A nanobody against a mycobacterial TNT domain-containing protein

The starting design is a 114-residue nanobody (VHH) that sits against a helix, nearby strands and a loop of its target, a TNT domain-containing protein from Mycobacterium. All structures and outcomes here are computed rather than measured, so real binding may differ.

Target sequence: MIYPDKDDPAKPYAIPGTAHDMTEAEIWALDGTKVDRIGYPGGEWLAPVGTPYEARSLPHTNLDKPYFAYTVNVKAGLPPGWKLEESLAAPWFGHPGGGPQYKIIAPPDDWPKVQDLIDRGFLTRD

Starting design: QVQLVETGGGLVQPGGSLRLSCTASGFTFSFRWVTWYRQAPGKQRELVAVIGHDGITKNYTDSVRGRFTISRDNTKNMVYLQMNSLKPEDTAVYYCNVGFLNSWGQGTQVTVSS

Here is the predicted structure of the unmutated complex.
């Protein structure tokens, strides 16, 4: 099975031209909204609640993983130097993609996980 | 070159309404977040409202919450700011922006005068 690769422009995880680092105003707009993940909070990806599975471009093996939903609490803030990237999912694994997705971006010495945002209180498990 | 154009400003009495429009030149809004800012004379530009590309994810600064409504129509490549119950403190030049632009349009003047 071929996977997206952030370091290979021939294997983009996002539809080209759709990725951007979210501004403070855009993150501020997420306050009180719901995001989710199909999988344990050891990864770096989230999507808005209600995004269809086929729009997420996830491998079929993710259907065996648990589902978690979270509420965003912007007042807790991201860790210093961390950002969120928003993009539209590229088509992968036989799915059309096109769903909005959030990626946690950290400085080079950090390894970002959804769990880190939960621990900080930026995300609260529903 | 890519540009944003603001229209719909004017002079209104307190309690009045205006609808501002934001259009794009040289690019499409359909997957872009759009933010409205305002700047009164002698003050720093301040955040007013923001809308995500889905038209559902929105937020407002506290001073306008309940009075202003941000919306979008991606088929027309337009973002709107409906301003109701206008107050003299809403007097400012209003600007829209997307996060990748390094420049501002001319803005549209809103004047609320008794």
């Amino acid at each position: 099975m071929i996977y997206p690769d952030k370091d290979d422009p021939a294997k983009p995880y996002a539809i080209p031209g759709t990725a951007h680092d979210m501004t403070e105003a855009e993150i501020w707009a997420l306050d009180g909204t719901k995001v989710d993940r199909i999988g344990y909070p050891g990864g770096e990806w989230l999507a808005p609640v209600g995004t269809p599975y086929e729009a997420r471009s996830l491998p079929h093996t993710n259907l065996d993983k648990p589902y978690f939903a979270y509420t965003v609490n912007v007042k807790a803030g991201l860790p210093p130097g961390w950002k969120l990237e928003e993009s539209l999912a590229a088509p992968w694994f036989g799915h059309p993609g096109g769903g909005p997705q959030y990626k946690i971006i950290a400085p080079p010495d950090d390894w970002p996980k959804v769990q880190d945002l939960i621990d900080r209180g930026f995300l609260t498990r529903d | 070159q890519v540009q944003l154009v603001e229209t719909g400003g004017g002079l209104v009495q307190p309690g009045g309404s205006l609808r501002l429009s934001c259009t794009a030149s040289g690019f499409t809004f359909s997957f872009r977040w759009v933010t409205w800012y305002r700047q009164a004379p002698g003050k720093q530009r301040e955040l007013v409202a923001v809308i995500g590309h889905d038209g559902i994810t929105k937020n407002y600064t506290d001073s306008v919450r309940g009075r202003f409504t941000i919306s979008r129509d991606n088929t027309k490549n337009m973002v709107y700011l409906q301003m109701n119950s206008l107050k003299p403190e809403d007097t400012a030049v209003y600007y829209c922006n997307v996060g990748f632009l390094n420049s501002w349009g001319q803005g549209t003047q809103v004047t609320v005068s008794s």

Numbering is sequential along each chain and follows no antibody scheme. The binder's framework residue L47 and CDR2 residues V50, T57 and N59 cover A25, W28 and A29 of the target helix. In CDR1, W33 lies against target M22, E26, A29, L30 and E86, while F31 rests on target T18 and L88. Binder W33 and H53 both hydrogen-bond to target E86. Each mutant is compared with the parent sequence, meaning the best design so far.

Binder T57 touches target A29. True or false: the T57I mutant and the parent sequence are predicted to bind about equally? False; the mutant is predicted to bind better. I57 keeps the contact with A29 and also reaches target L30, probably because its larger, nonpolar side chain suits this hydrophobic patch. T57I is carried forward.

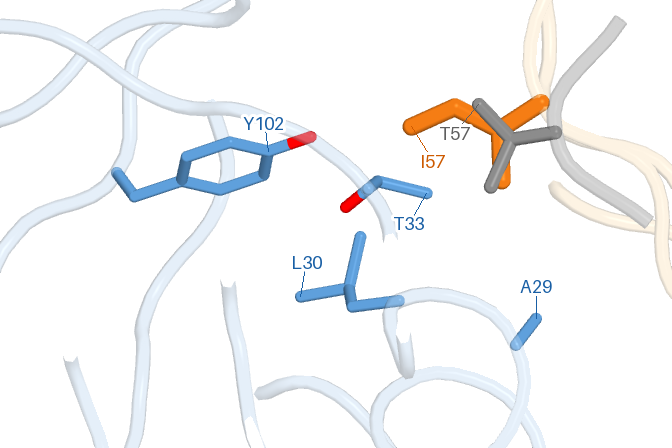
T57I is shown with the old side chain in gray, the new one in orange, and target A29, L30, T33 and Y102 in blue. Here and below, any dashes link polar atoms that lie close in one sampled model; the text goes by what most predictions agree on, which may be fewer bonds.

In the parent sequence, W33 contacts target M22 and E26 and hydrogen-bonds to E86. How does W33Y affect recognition of the target? Predicted recognition suffers greatly, and no reliable bound arrangement emerges. Tyrosine is also aromatic and can donate a hydrogen bond, but it probably cannot match both the breadth of tryptophan and the placement of its ring NH. W33 stays.

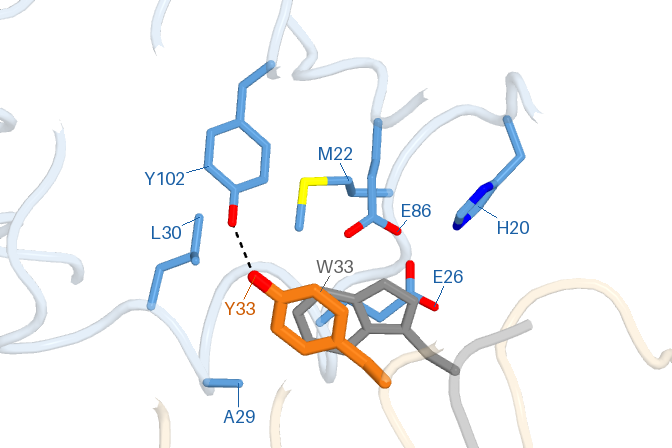
W33Y is shown among target residues including M22, E26 and E86.

Is binding lower or higher after I57M, which replaces the isoleucine lying on target A29 and L30? Predicted binding is much lower, and the binder can no longer be placed with confidence. Methionine is also nonpolar, so shape seems to matter: its flexible, unbranched chain may fit less snugly. I57 stays.

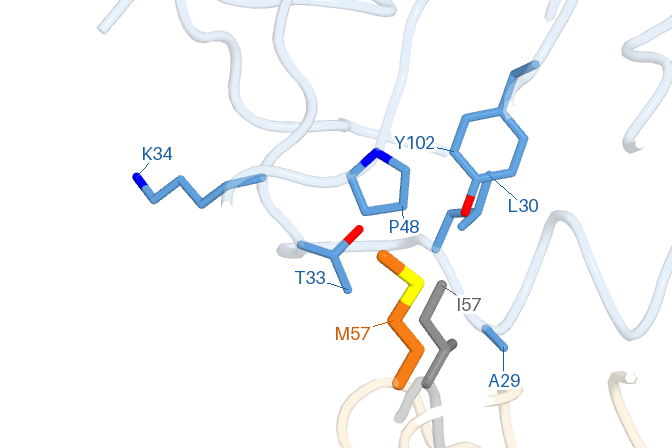
I57M appears with target residues including A29, L30 and Y102.

F31Y+I57V changes both the ring on target T18 and L88 and the side chain on target A29 and L30. Is it true that this mutant and the parent sequence bind about equally? No; the mutant is predicted to bind worse and is set aside. Y31 keeps the phenylalanine's contacts, whereas the shorter V57 loses L30. That loss is a plausible cause, although the effects of the two substitutions cannot be separated.

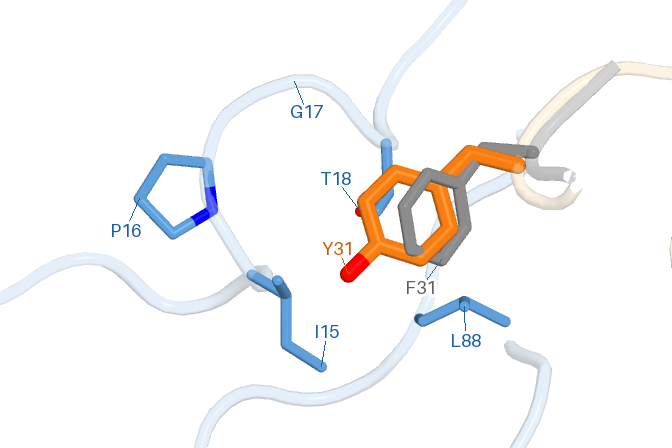
F31Y is shown near target I15, P16, G17, T18 and L88.

Binder H53, in CDR2, hydrogen-bonds to target E86. What does H53R do to recognition? Modelled recognition falls sharply, with no dependable placement of the binder. Arginine could in principle pair with the glutamate, but its longer side chain may not be accommodated in this parent sequence. The mutant is dropped.

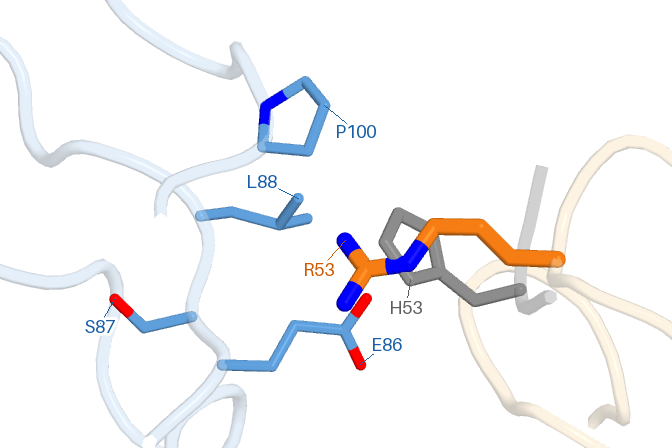
H53R is drawn beside target E86, S87, L88 and P100.

Binder N59 hydrogen-bonds to the backbone of target W28 and lies against W28 and A29. Does N59L lower or raise binding? It is predicted to lower it greatly, leaving the binder's position uncertain. Leucine is close to asparagine in size, but its side chain cannot form hydrogen bonds, which suggests that the link to the backbone matters. N59 is kept.

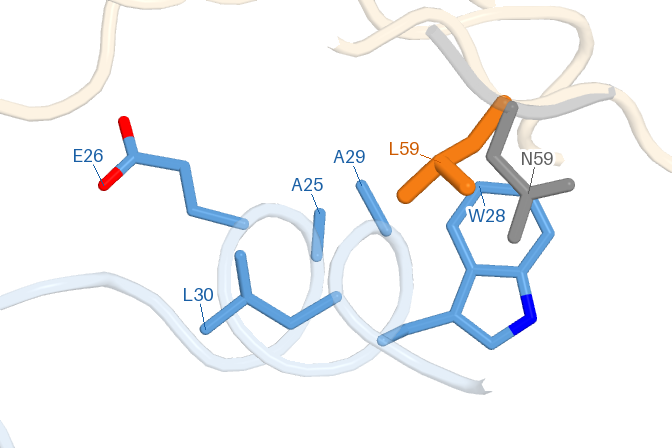
N59L is laid onto the earlier design's pose, near target residues including W28 and A29.

Binder T35, in CDR1, only grazes target A25. True or false: T35F leaves binding about the same? False; expected binding is far worse, and no convincing complex forms in the prediction. A light contact need not mean spare room, and a phenyl ring may crowd the target helix or neighbouring binder residues. T35 remains.

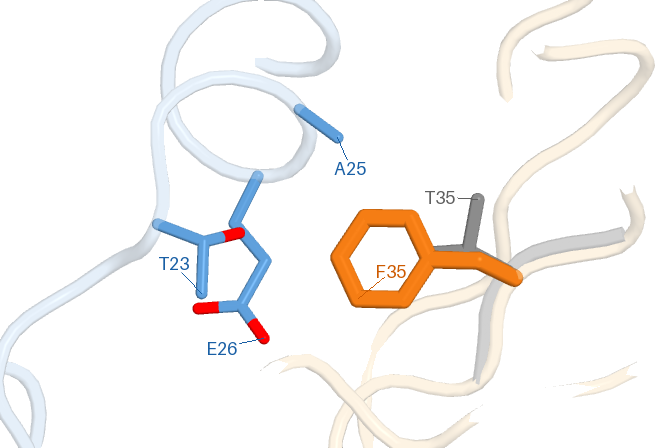
T35F is overlaid on the earlier design's pose beside target T23, A25 and E26.

How well is the target recognised after N59Y, which replaces the amide bonded to the backbone of target W28? Far less well, according to the prediction, which yields no trustworthy pose. Tyrosine can form hydrogen bonds, but its hydroxyl sits at the end of a bulky ring, probably too far out to serve the same partner. The parent sequence stands.

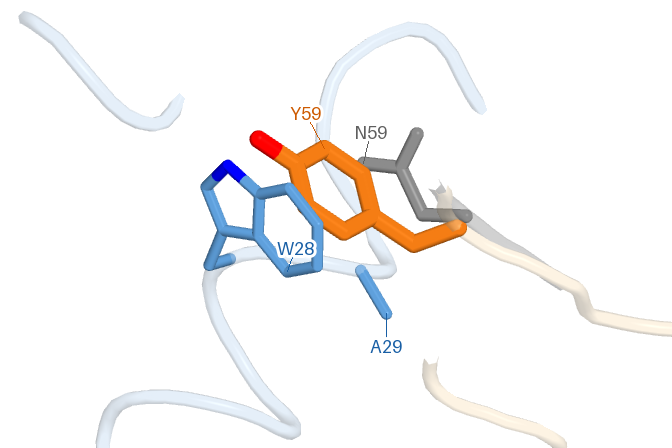
N59Y is placed on the earlier design's pose with target W28 and A29.

Is binding lower or higher after F31L, at the position resting on target T18 and L88? It is predicted to be lower, and how the mutant docks is unclear. Leucine keeps the hydrophobic character but may cover this surface less well than a flat ring. F31 is retained.

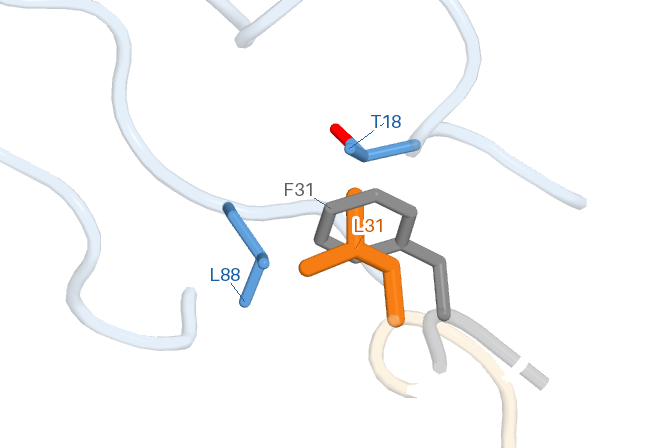
F31L is shown with target T18 and L88.

Binder D54, in CDR2, has no consistent target contact, and binder G99, in CDR3, just brushes target T23. True or false: D54F+G99D binds about as well as the parent sequence? False; computed binding is far worse, with no reliable pose, and neither substitution is kept. The contacts do not explain this. An aspartate might be repelled by nearby acidic target residues, but either change could be responsible.

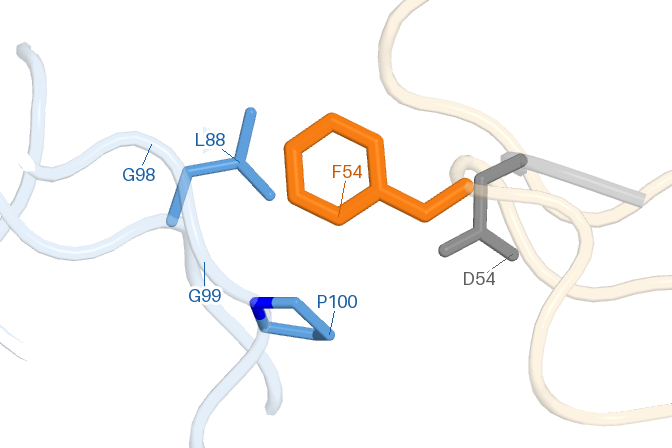
Binder substitution D54F is shown with the target's L88, G98, G99 and P100.

What happens to recognition with N59P, at the asparagine that meets target W28 and A29? It is predicted to suffer severely, and the binder finds no clear position. Proline has no hydrogen-bond donor and may also distort the binder's backbone. N59 stays, its small amide apparently supplying something that leucine, tyrosine and proline do not.

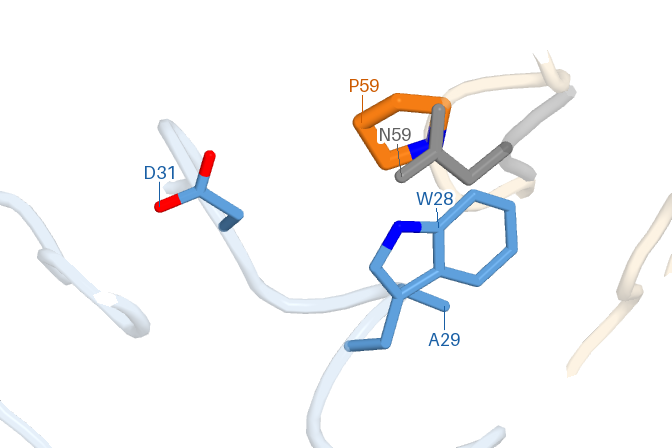
N59P is superimposed on the earlier design's pose near target W28, A29 and D31.

H53R+G99H replaces the histidine bonded to target E86 and the glycine that skims target T23. Is binding lower or higher? Predicted binding is much higher, and this mutant becomes the parent sequence. R53 forms a salt bridge with target E86, lies against E86 and L88, and hydrogen-bonds to the backbone of T18. Binder H99 and W33 both gain contact with target H20, while F31 leaves target T18 and L88. Since H53R alone fares very badly, G99H makes the difference in this pairing, perhaps by settling the binder where the arginine can reach its partners.

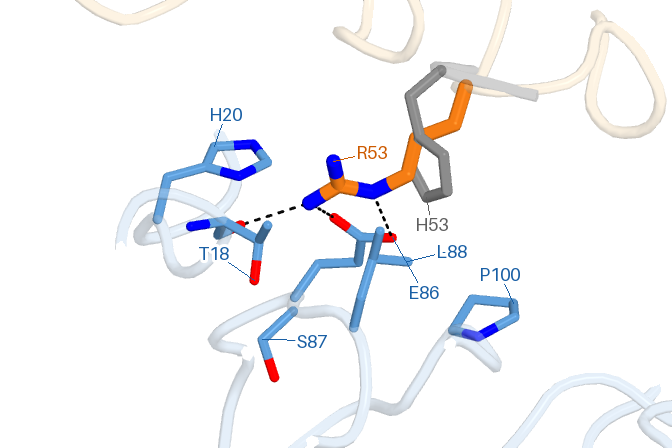
H53R is shown among target residues including T18, H20, E86 and L88.

Binder R32, in CDR1, makes no lasting contact with the target. Is it true that R32Q leaves binding about equal? No; the mutant is predicted to bind better, and R32Q is carried forward. Q32 has no stable contact either, and binder W33 loses its contact with target H20, so the contacts do not account for the gain. An indirect effect on loop shape or charge is possible.

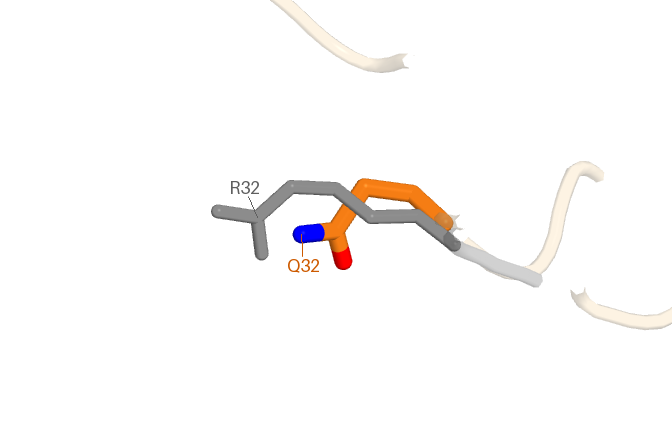
R32Q is shown with no target residue close enough to be drawn.

How does recognition respond to I57Q, which puts an amide where isoleucine meets target A29 and L30? Predicted recognition drops steeply. Q57 still touches L30 and gains a hydrogen bond to target Y102, but it loses A29. The new bond apparently cannot make up for the close nonpolar fit of isoleucine, which is kept.

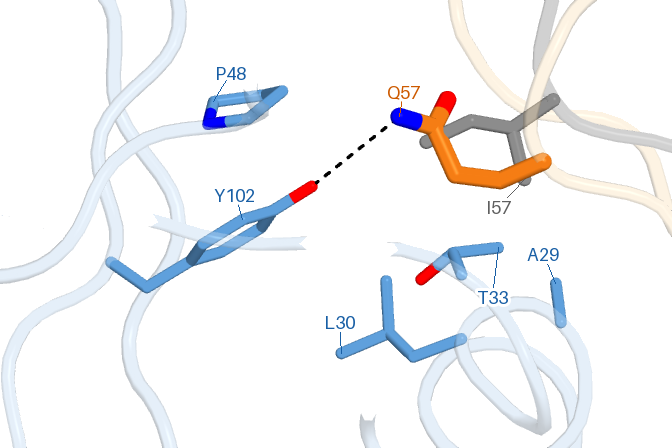
I57Q appears beside target A29, L30, T33, P48 and Y102.

Binder R53 engages target T18, E86 and L88. Is binding lower or higher after R53H restores the starting residue? It is computed to be much lower. H53 hydrogen-bonds to target E86 and touches L88 and P100, but the salt bridge and the bond to T18 are gone, and the binder shifts. H99 therefore seems insufficient without the arginine, suggesting that the two work together. R53 stays.

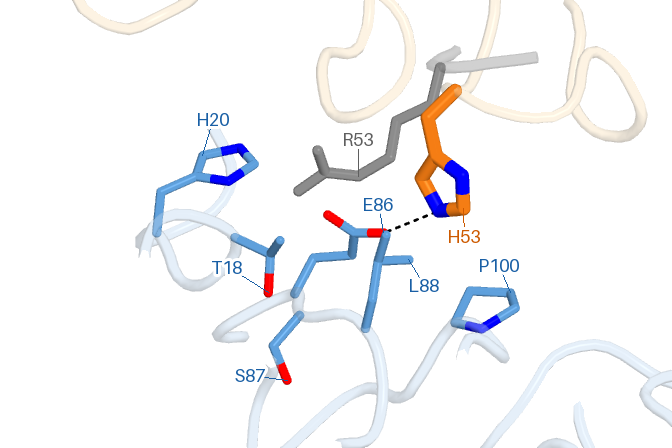
R53H is drawn with target residues including T18, E86, L88 and P100.

Binder V50 sits against target A25, W28 and A29, and I57 against A29 and L30. True or false: V50Y+I57H and the parent sequence bind about equally? False; the mutant is expected to bind far worse and cannot be positioned reliably. Tyrosine may be too large so close to the helix, and histidine too polar for its patch, but neither is tested alone. Both are discarded.

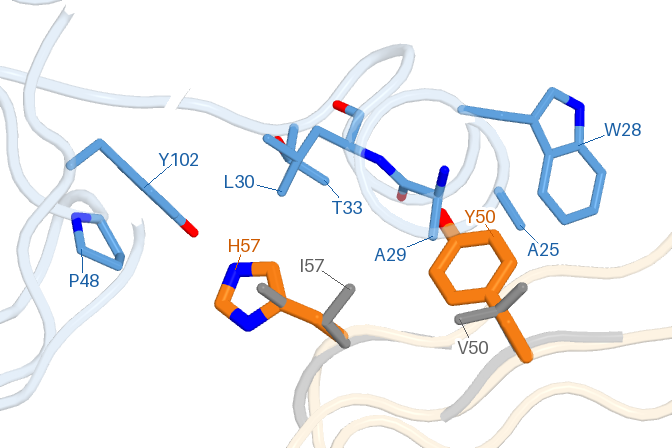
V50Y+I57H is laid onto the earlier design's pose, with target residues including A25, W28, A29 and L30.

The best design overall carries R32Q+H53R+T57I+G99H. It is predicted to bind far better than the starting design, and its interface is modelled with confidence.

Final design: QVQLVETGGGLVQPGGSLRLSCTASGFTFSFQWVTWYRQAPGKQRELVAVIGRDGIIKNYTDSVRGRFTISRDNTKNMVYLQMNSLKPEDTAVYYCNVHFLNSWGQGTQVTVSS

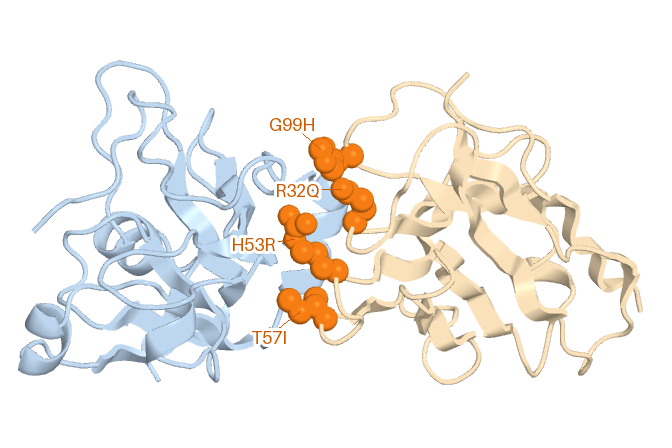
The whole final complex is shown with the target in pale blue, the binder in pale orange, and the side chains that differ from the start as orange spheres.

Along the target helix, the predictions favor closely fitting nonpolar side chains: binder L47 and V50 over A25 and W28, and isoleucine at 57 over A29 and L30. Beside them, they favor asparagine at 59 for its bond to the backbone of target W28. Around target E86, they favor tryptophan at 33 and arginine at 53, provided that the arginine comes with histidine at 99, which rests on target H20. Glutamine is preferred to arginine at binder position 32, although it makes no consistent contact.

The predictions argue against tyrosine at binder position 33, phenylalanine at 35, methionine or glutamine at 57, and leucine, tyrosine or proline at 59. Leucine at 31 is disfavored where that position touches the target, and bulk at 50 is suspect, though only from a paired substitution. Overall, they favor a binder that fits the helix snugly, preserves its bonds to the target's W28 backbone and E86, and keeps R53 and H99 together.